The target is a MafI family immunity protein from Alteromonadales, possibly just one domain of it: MSTTEKWKLISEELLAAYKLLPSDIKESDFGYSKEDFLHYLSVNELRLAMEELDGVMENNISPGVLFWEHMINAANLMNRPEHATKYERFKIAT

The starting binder is a nanobody, numbered sequentially along its chain: EVQLVESGGGVVQPGGSLRLSCAASGSGFSILFMYWYRQAAGIERELIATIHANGTYDYVDSVKGRFTISRDNSENTMYLQMNSLRAEDTGLYYCAAWTYRGMEFDLYWGQGTLVTVSS

The two are predicted to dock like this:
């Protein structure tokens, strides 16, 4: 898989997760935001985008299994097993 | 609504050059990132290049060193400069863009522009 294909797949997994966010998000204690997620994505900061998106949910009820499946897929495409393991735990706790 | 229109395709000899354009029209949207795809007869559509809002870009190996992607955010237009063209570059070239308006985003496709590389 080329780097270009990998970037595309990661971006699309993160966008799919983003679409599953509830409309009434409780604000993050550490300033994570939807706006910063879109910014990081737009400048190809994929790790930061992924971390921003999970941070947006820190004070919120899980958005559901499908959200975490997209996050796990993104983490695996990035070869980030610690992130993938964290997101598996969040998926199971859903 | 957003429309993407490709232009600049044509017939060239091997070793020749073409410059493709993809113009995005509409109002009230921003472009998150854009892609170039190509499709040869009987083959599935192939991603060949991507460019982000800040100009960060990448290419598949088969076009690296020959193709250059760029974008003009003030015109909502993406370009693909294709140099050292080969017969295997023949195909229909599509642009695609992820756009957003507020916190909602969508994927749009152009109609394609034909590139023929032949002697």
């Amino acid at each position: 898989m080329s780097t270009t294909e990998k970037w595309k797949l990661i971006s699309e997994e993160l966008l799919a997760a983003y679409k599953l966010l509830p409309s009434d998000i409780k604000e993050s204690d550490f300033g994570y935001s939807k706006e910063d997620f879109l910014h990081y994505l737009s400048v190809n900061e994929l790790r930061l985008a992924m971390e921003e998106l999970d941070g947006v949910m820190e004070n919120n009820i899980s958005p559901g299994v499908l959200f975490w499946e997209h996050m796990i897929n993104a983490a695996n495409l990035m070869n980030r097993p610690e992130h993938a393991t964290k997101y598996e735990r969040f998926k199971i706790a859903t | 609504e957003v429309q993407l229109v490709e232009s600049g395709g044509g017939v060239v000899q091997p070793g020749g050059s073409l410059r493709l354009s993809c113009a995005a029209s509409g109002s009230g949207f921003s472009i998150l990132f854009m892609y170039w795809y190509r499709q040869a007869a009987g083959i599935e559509r192939e991603l060949i290049a991507t460019i982000h809002a800040n100009g960060t870009y990448d290419y598949v190996d088969s076009v690296k060193g020959r193709f250059t992607i760029s974008r003009d955010n003030s015109e909502n237009t993406m370009y693909l400069q294709m140099n050292s063209l080969r017969a295997e570059d023949t195909g229909l070239y599509y642009c695609a863009a992820w756009t957003y308006r507020g916190m909602e985003f969508d994927l749009y496709w152009g109609q394609g522009t034909l590139v023929t590389v032949s002697s």

The site is mostly helical. One stretch of the target runs from T3 to K19 and includes W7 and L15, while another runs from K34 to V43 and leads into a loop at N44. All structures and outcomes here come from computation, and none has been measured.

Q: The first trial is Y35A, in the nanobody's CDR1. What happens without the tyrosine ring that rests against target K8?

A: Computed binding goes down, so Y35 stays. The variant cannot be placed reliably on the target, but alanine is probably too short to reach the lysine.

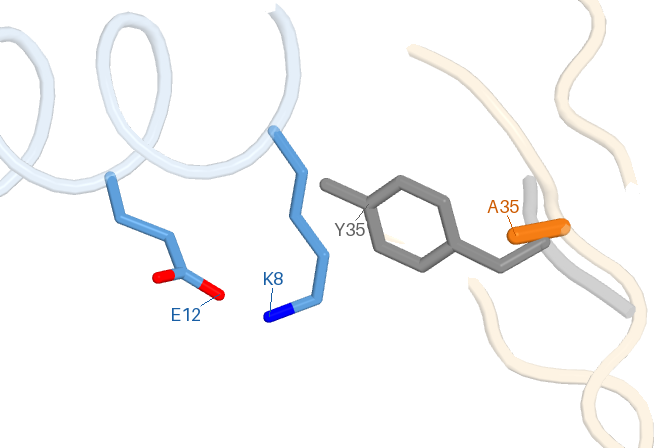
The nanobody's Y35A substitution, with the old side chain in gray, the new one in orange, and target K8 and E12 in blue. In every panel, a dashed line is a polar contact in that particular model; the text follows the consensus of the predictions, so the two can differ.

Q: In CDR2, A53 shares a backbone-to-backbone hydrogen bond with target S42. What does A53Y do?

A: It is predicted to weaken binding and is dropped. No dependable model of the complex emerges, though backbones this close may leave little room for a ring.

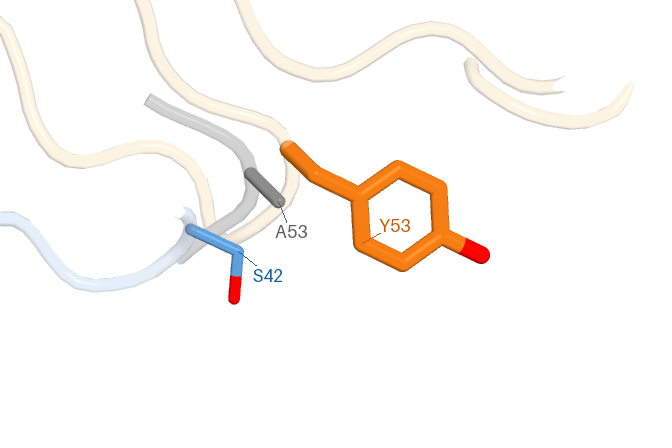
A53Y beside target S42.

Q: Y100, in CDR3, has no consistent contact with the target. How does Y100L fare?

A: Computed binding goes up sharply, making this the best design so far. The leucine settles against target L38, although binder L32 loses touch with target L15. The gain likely comes from pairing two hydrophobic side chains where tyrosine contributed little.

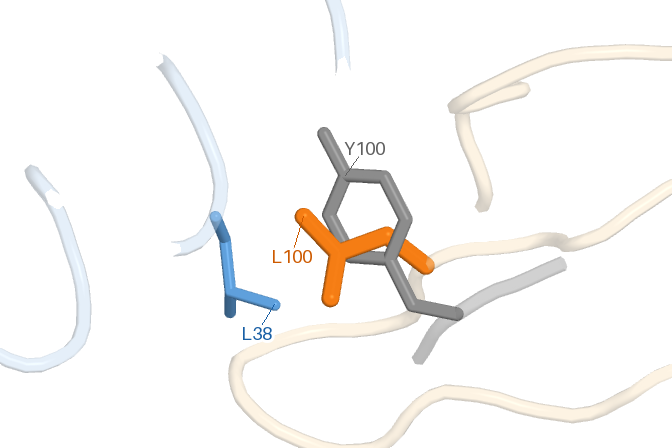
Y100L beside target L38.

Q: What if Y35Q puts a flexible amide in place of the ring next to target K8?

A: The variant is expected to be a much weaker binder, and its placement is uncertain. Since alanine also loses to tyrosine, the ring's broad surface probably matters. Y35 remains.

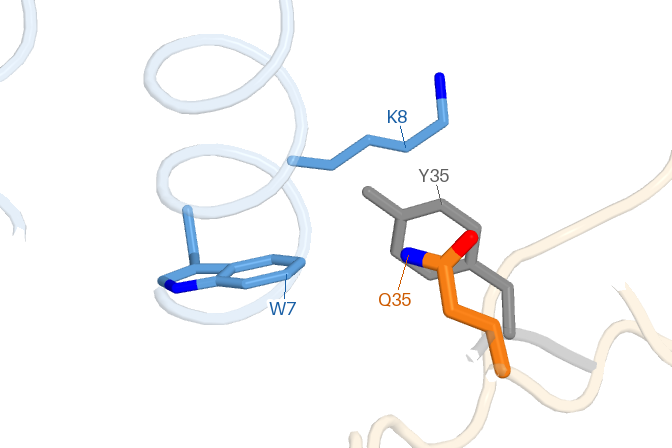
Y35Q with target W7 and K8.

Q: Binder H52 touches target W7, S42 and N44, with a hydrogen bond to N44. Binder M103 lies against target K34, E35 and L38, and its backbone bonds to target Y18. What comes of H52G/M103Q?

A: Computed binding goes down steeply, and neither substitution is kept. There is no trustworthy structure to inspect. Removing a ring, making a hydrophobic side chain polar, or both could be responsible.

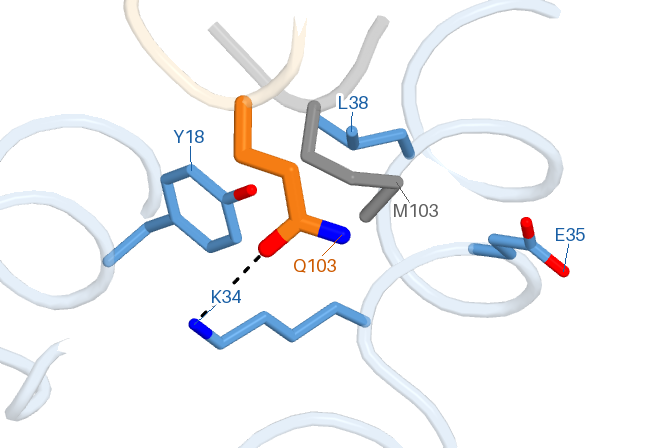
M103Q with target Y18, K34, E35 and L38.

Q: Binder D58 contacts target T3, T4 and W7 and hydrogen-bonds to T4, while binder F105 covers target L15, Y18 and K19. How does D58E/F105M compare?

A: The pair is predicted to weaken binding greatly and is set aside. With no reliable placement, the cause is open: the longer acid may fit poorly, or flexible methionine may be a poor stand-in for the ring.

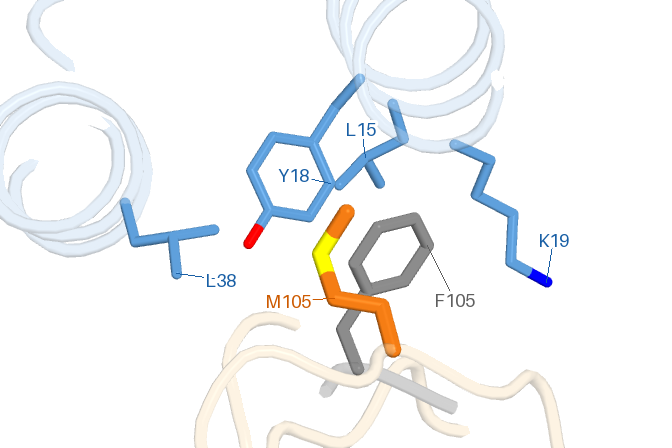
F105M with target L15, Y18, K19 and L38.

Q: What about M103L alone, replacing the methionine that lies along target K34, E35 and L38?

A: Computed binding goes up, and M103L joins Y100L. Leucine keeps the backbone hydrogen bond to target Y18 and the packing against K34 and E35, but lets go of L38. The contacts do not explain the gain; perhaps a less flexible side chain costs less to hold in place.

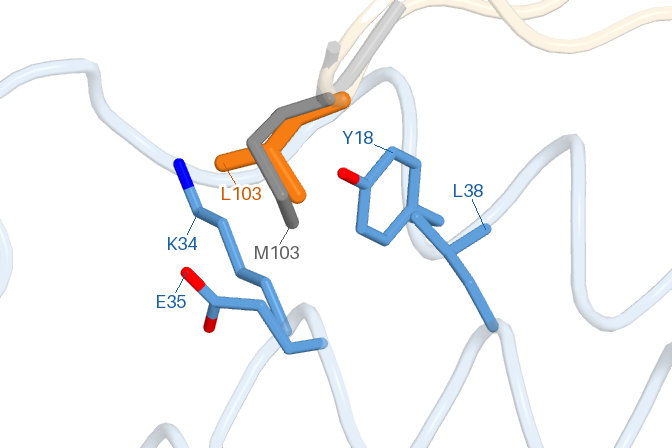
M103L with target Y18, K34, E35 and L38.

Q: T50, in CDR2, sits against target T4 and W7. What is the effect of T50H?

A: It is predicted to weaken binding substantially, so threonine stays. Histidine touches the same residues, but nearby binder residues lose packing: A53 with target S42, T56 with target W7, and D58 with target T3. The bulkier ring may prop CDR2 away from the surface.

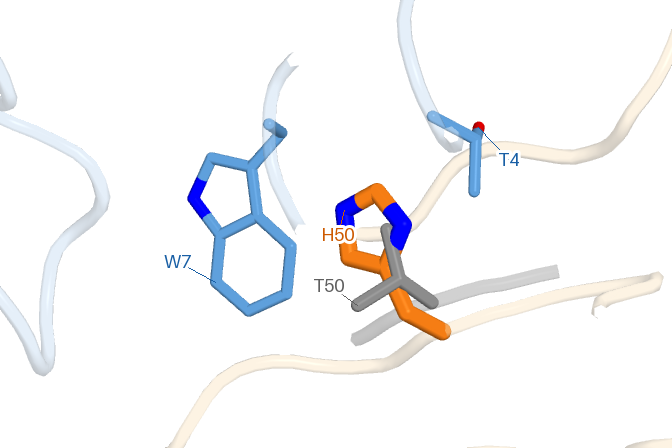
T50H with target T4 and W7.

Q: In the best design so far, H52 touches target W7, S42, V43 and N44 and hydrogen-bonds to N44. Where does H52F lead?

A: This variant is expected to be a stronger binder, and H52F is carried forward. Phenylalanine gives up the hydrogen bond and target V43 but reaches target L46. Elsewhere, binder F33 gains target L15 and binder Y35 bonds to target E12, while some contacts lapse, including binder L32 with target S42. A nonpolar ring plausibly suits the surface around target W7, though the wider rearrangement may also contribute.

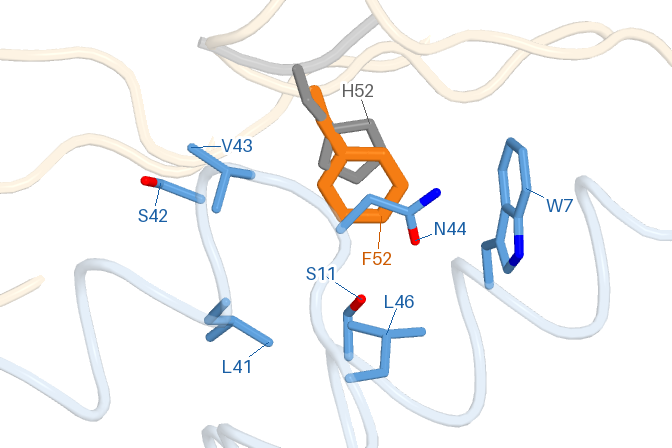
H52F among target residues including W7, S42, V43, N44 and L46.

Q: L32, in CDR1, now leans on target L38. What does L32Q change?

A: Computed binding goes down a long way, and leucine is retained. Glutamine touches target S42 instead. Binder F33 loses target L15 and binder Y35 loses target K8 and E12, although hydrogen bonds form at target T4. A polar residue here seems to unsettle CDR1's packing.

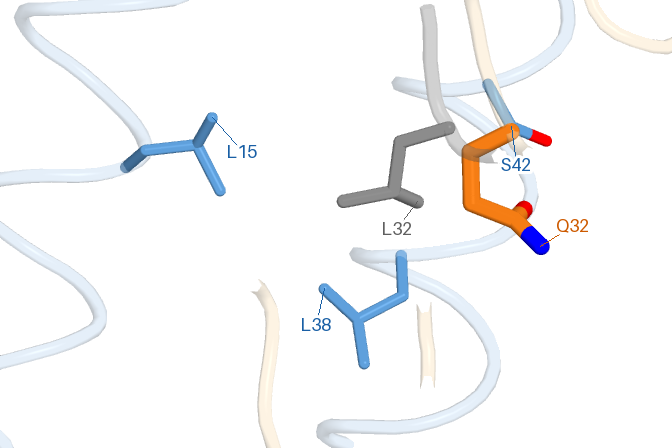
L32Q with target L15, L38 and S42.

Q: F52Y adds a hydroxyl to the ring that contacts target W7, S42, N44 and L46. How does it do?

A: It is predicted to weaken binding, so F52 stays. Tyrosine hydrogen-bonds to target N44 but loses W7 and L46, and the CDR1 contacts gained with phenylalanine disappear. Histidine and tyrosine both make that bond and both trail phenylalanine, suggesting that nonpolar fit matters more here.

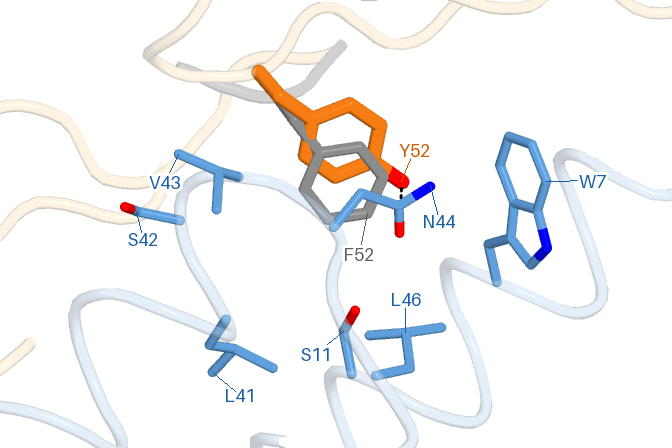
F52Y among target residues including W7, S42, N44 and L46.

Q: Binder Y57 only grazes target W7, and binder F105 rests on target L15, Y18 and K19. What happens when Y57S/F105V shrinks both?

A: Computed binding goes up, and both substitutions enter the best design so far. Serine still just brushes target W7, and valine keeps the ring's partners. Binder L32 regains target S42, binder F52 trades target L46 for V43, and binder T50 loses some contact with target T4. Smaller side chains may let the loops settle better, but neither substitution can be credited alone.

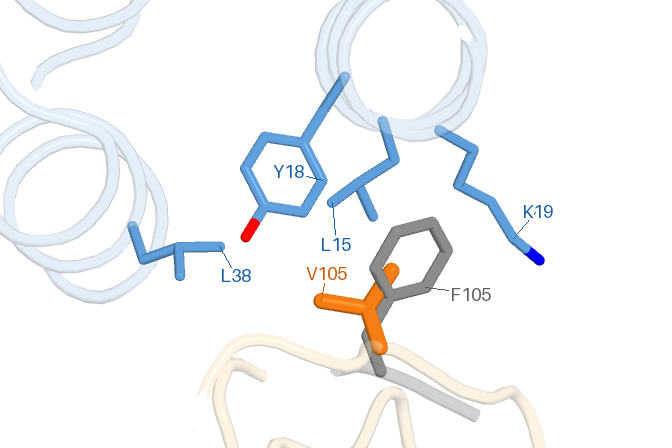
F105V with target L15, Y18, K19 and L38.

Q: V105Y returns a ring to the position facing target L15, Y18 and K19. What is the result?

A: The variant is expected to be a weaker binder, and valine stays. Tyrosine keeps those partners and adds a hydrogen bond to the backbone of target L15, while binder N54 adds one to the backbone of target V43. These contacts cannot account for the decline, though the extra bulk may carry a cost.

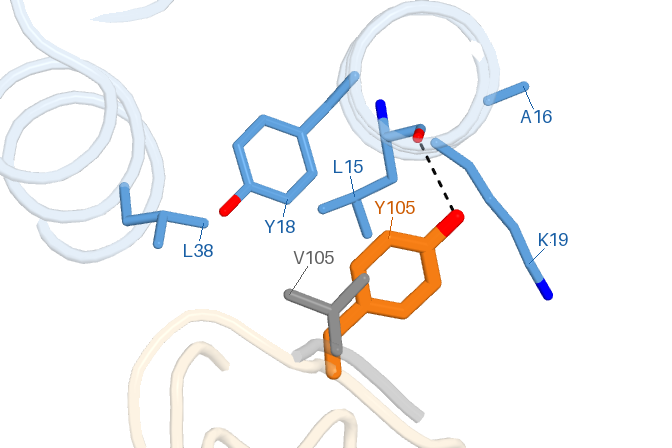
V105Y with target L15, A16, Y18, K19 and L38.

Q: Binder D58 now touches only target W7. What does D58E do on its own?

A: Computed binding goes down, so aspartate is kept. Glutamate shifts from target W7 to T4, and the backbone of binder Y59 bonds to T4. Meanwhile binder F33, Y35 and L47 lose target S11, E12 and E5, respectively. The added length may nudge the nanobody out of position.

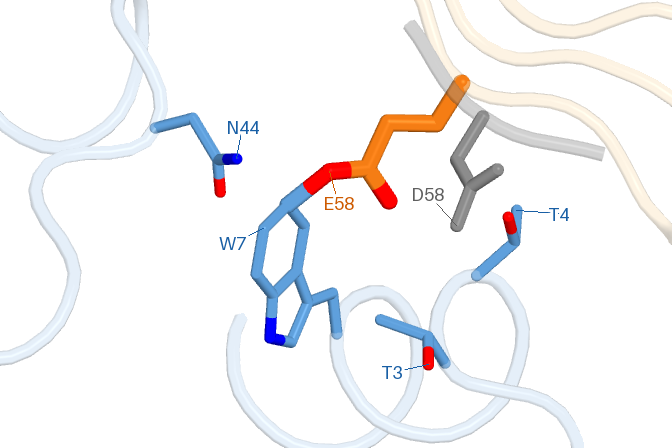
D58E with target T3, T4, W7 and N44.

Q: N54, in CDR2, lies against target V43. How does the more hydrophobic N54M perform?

A: It is predicted to weaken binding markedly and is discarded. Methionine still touches target V43, but binder F52 no longer does, and binder D58 picks up target T3 and T4. These shifts hardly explain so large a drop; asparagine may help shape the loop's turn.

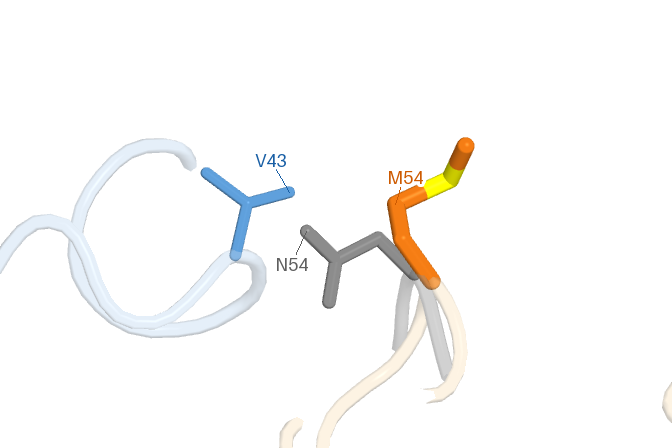
N54M beside target V43.

Q: With binder D58 against target W7 and binder L103 against target K34 and E35, what follows from D58T/L103I?

A: Computed binding goes down, and the pair is not adopted. Threonine keeps target W7 and hydrogen-bonds to target T4. Isoleucine retains the backbone bond to target Y18 but loses K34 and E35, while CDR1 loses contacts with target S11, E12 and L15. Lost packing probably outweighs the new bonding, though either substitution could be the cause.

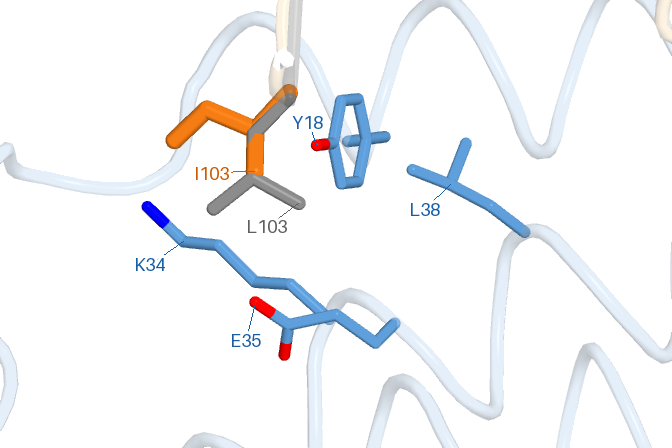
L103I with target Y18, K34, E35 and L38.

The best design overall carries H52F/Y57S/Y100L/M103L/F105V and is expected to be a much stronger binder than the start: EVQLVESGGGVVQPGGSLRLSCAASGSGFSILFMYWYRQAAGIERELIATIFANGTSDYVDSVKGRFTISRDNSENTMYLQMNSLRAEDTGLYYCAAWTLRGLEVDLYWGQGTLVTVSS

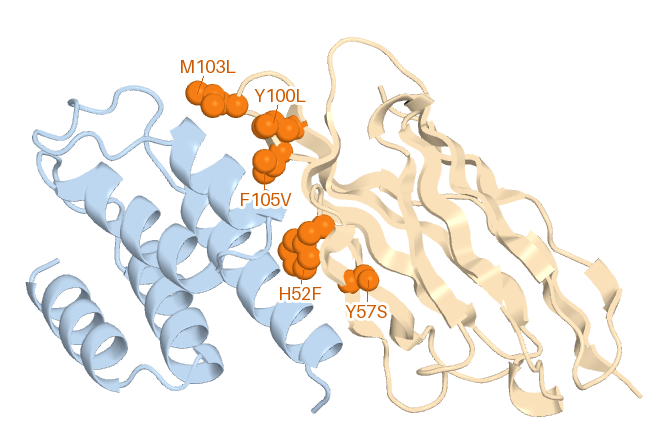
The final complex, with the target in pale blue, the nanobody in pale orange, and side chains that differ from the start as orange spheres.

For this target, the predictions favor compact hydrophobic side chains in CDR3: L100 against target L38, and L103 against target K34 and E35 with its backbone bonded to Y18. Binder V105, introduced together with S57, covers target L15, Y18 and K19. The unchanged binder W98 meets target E12 and L15, and framework L47 meets target T4, E5 and K8.

In CDR2, they favor a nonpolar ring at 52, beside target W7 and S42 to N44, surrounded by the binder's short T50, A53, N54 and D58. In CDR1, they favor leucine at 32 and, alongside F33, a tyrosine at 35 that reaches target K8 and E12.

The changes to avoid are larger side chains at binder positions 50, 53, 54 and 58, tyrosine at 52 or 105, glutamine at 32, and loss of the ring at 35. Several variants gain hydrogen bonds while their computed binding falls, so a new bond is a poor reason to give up well-fitted packing.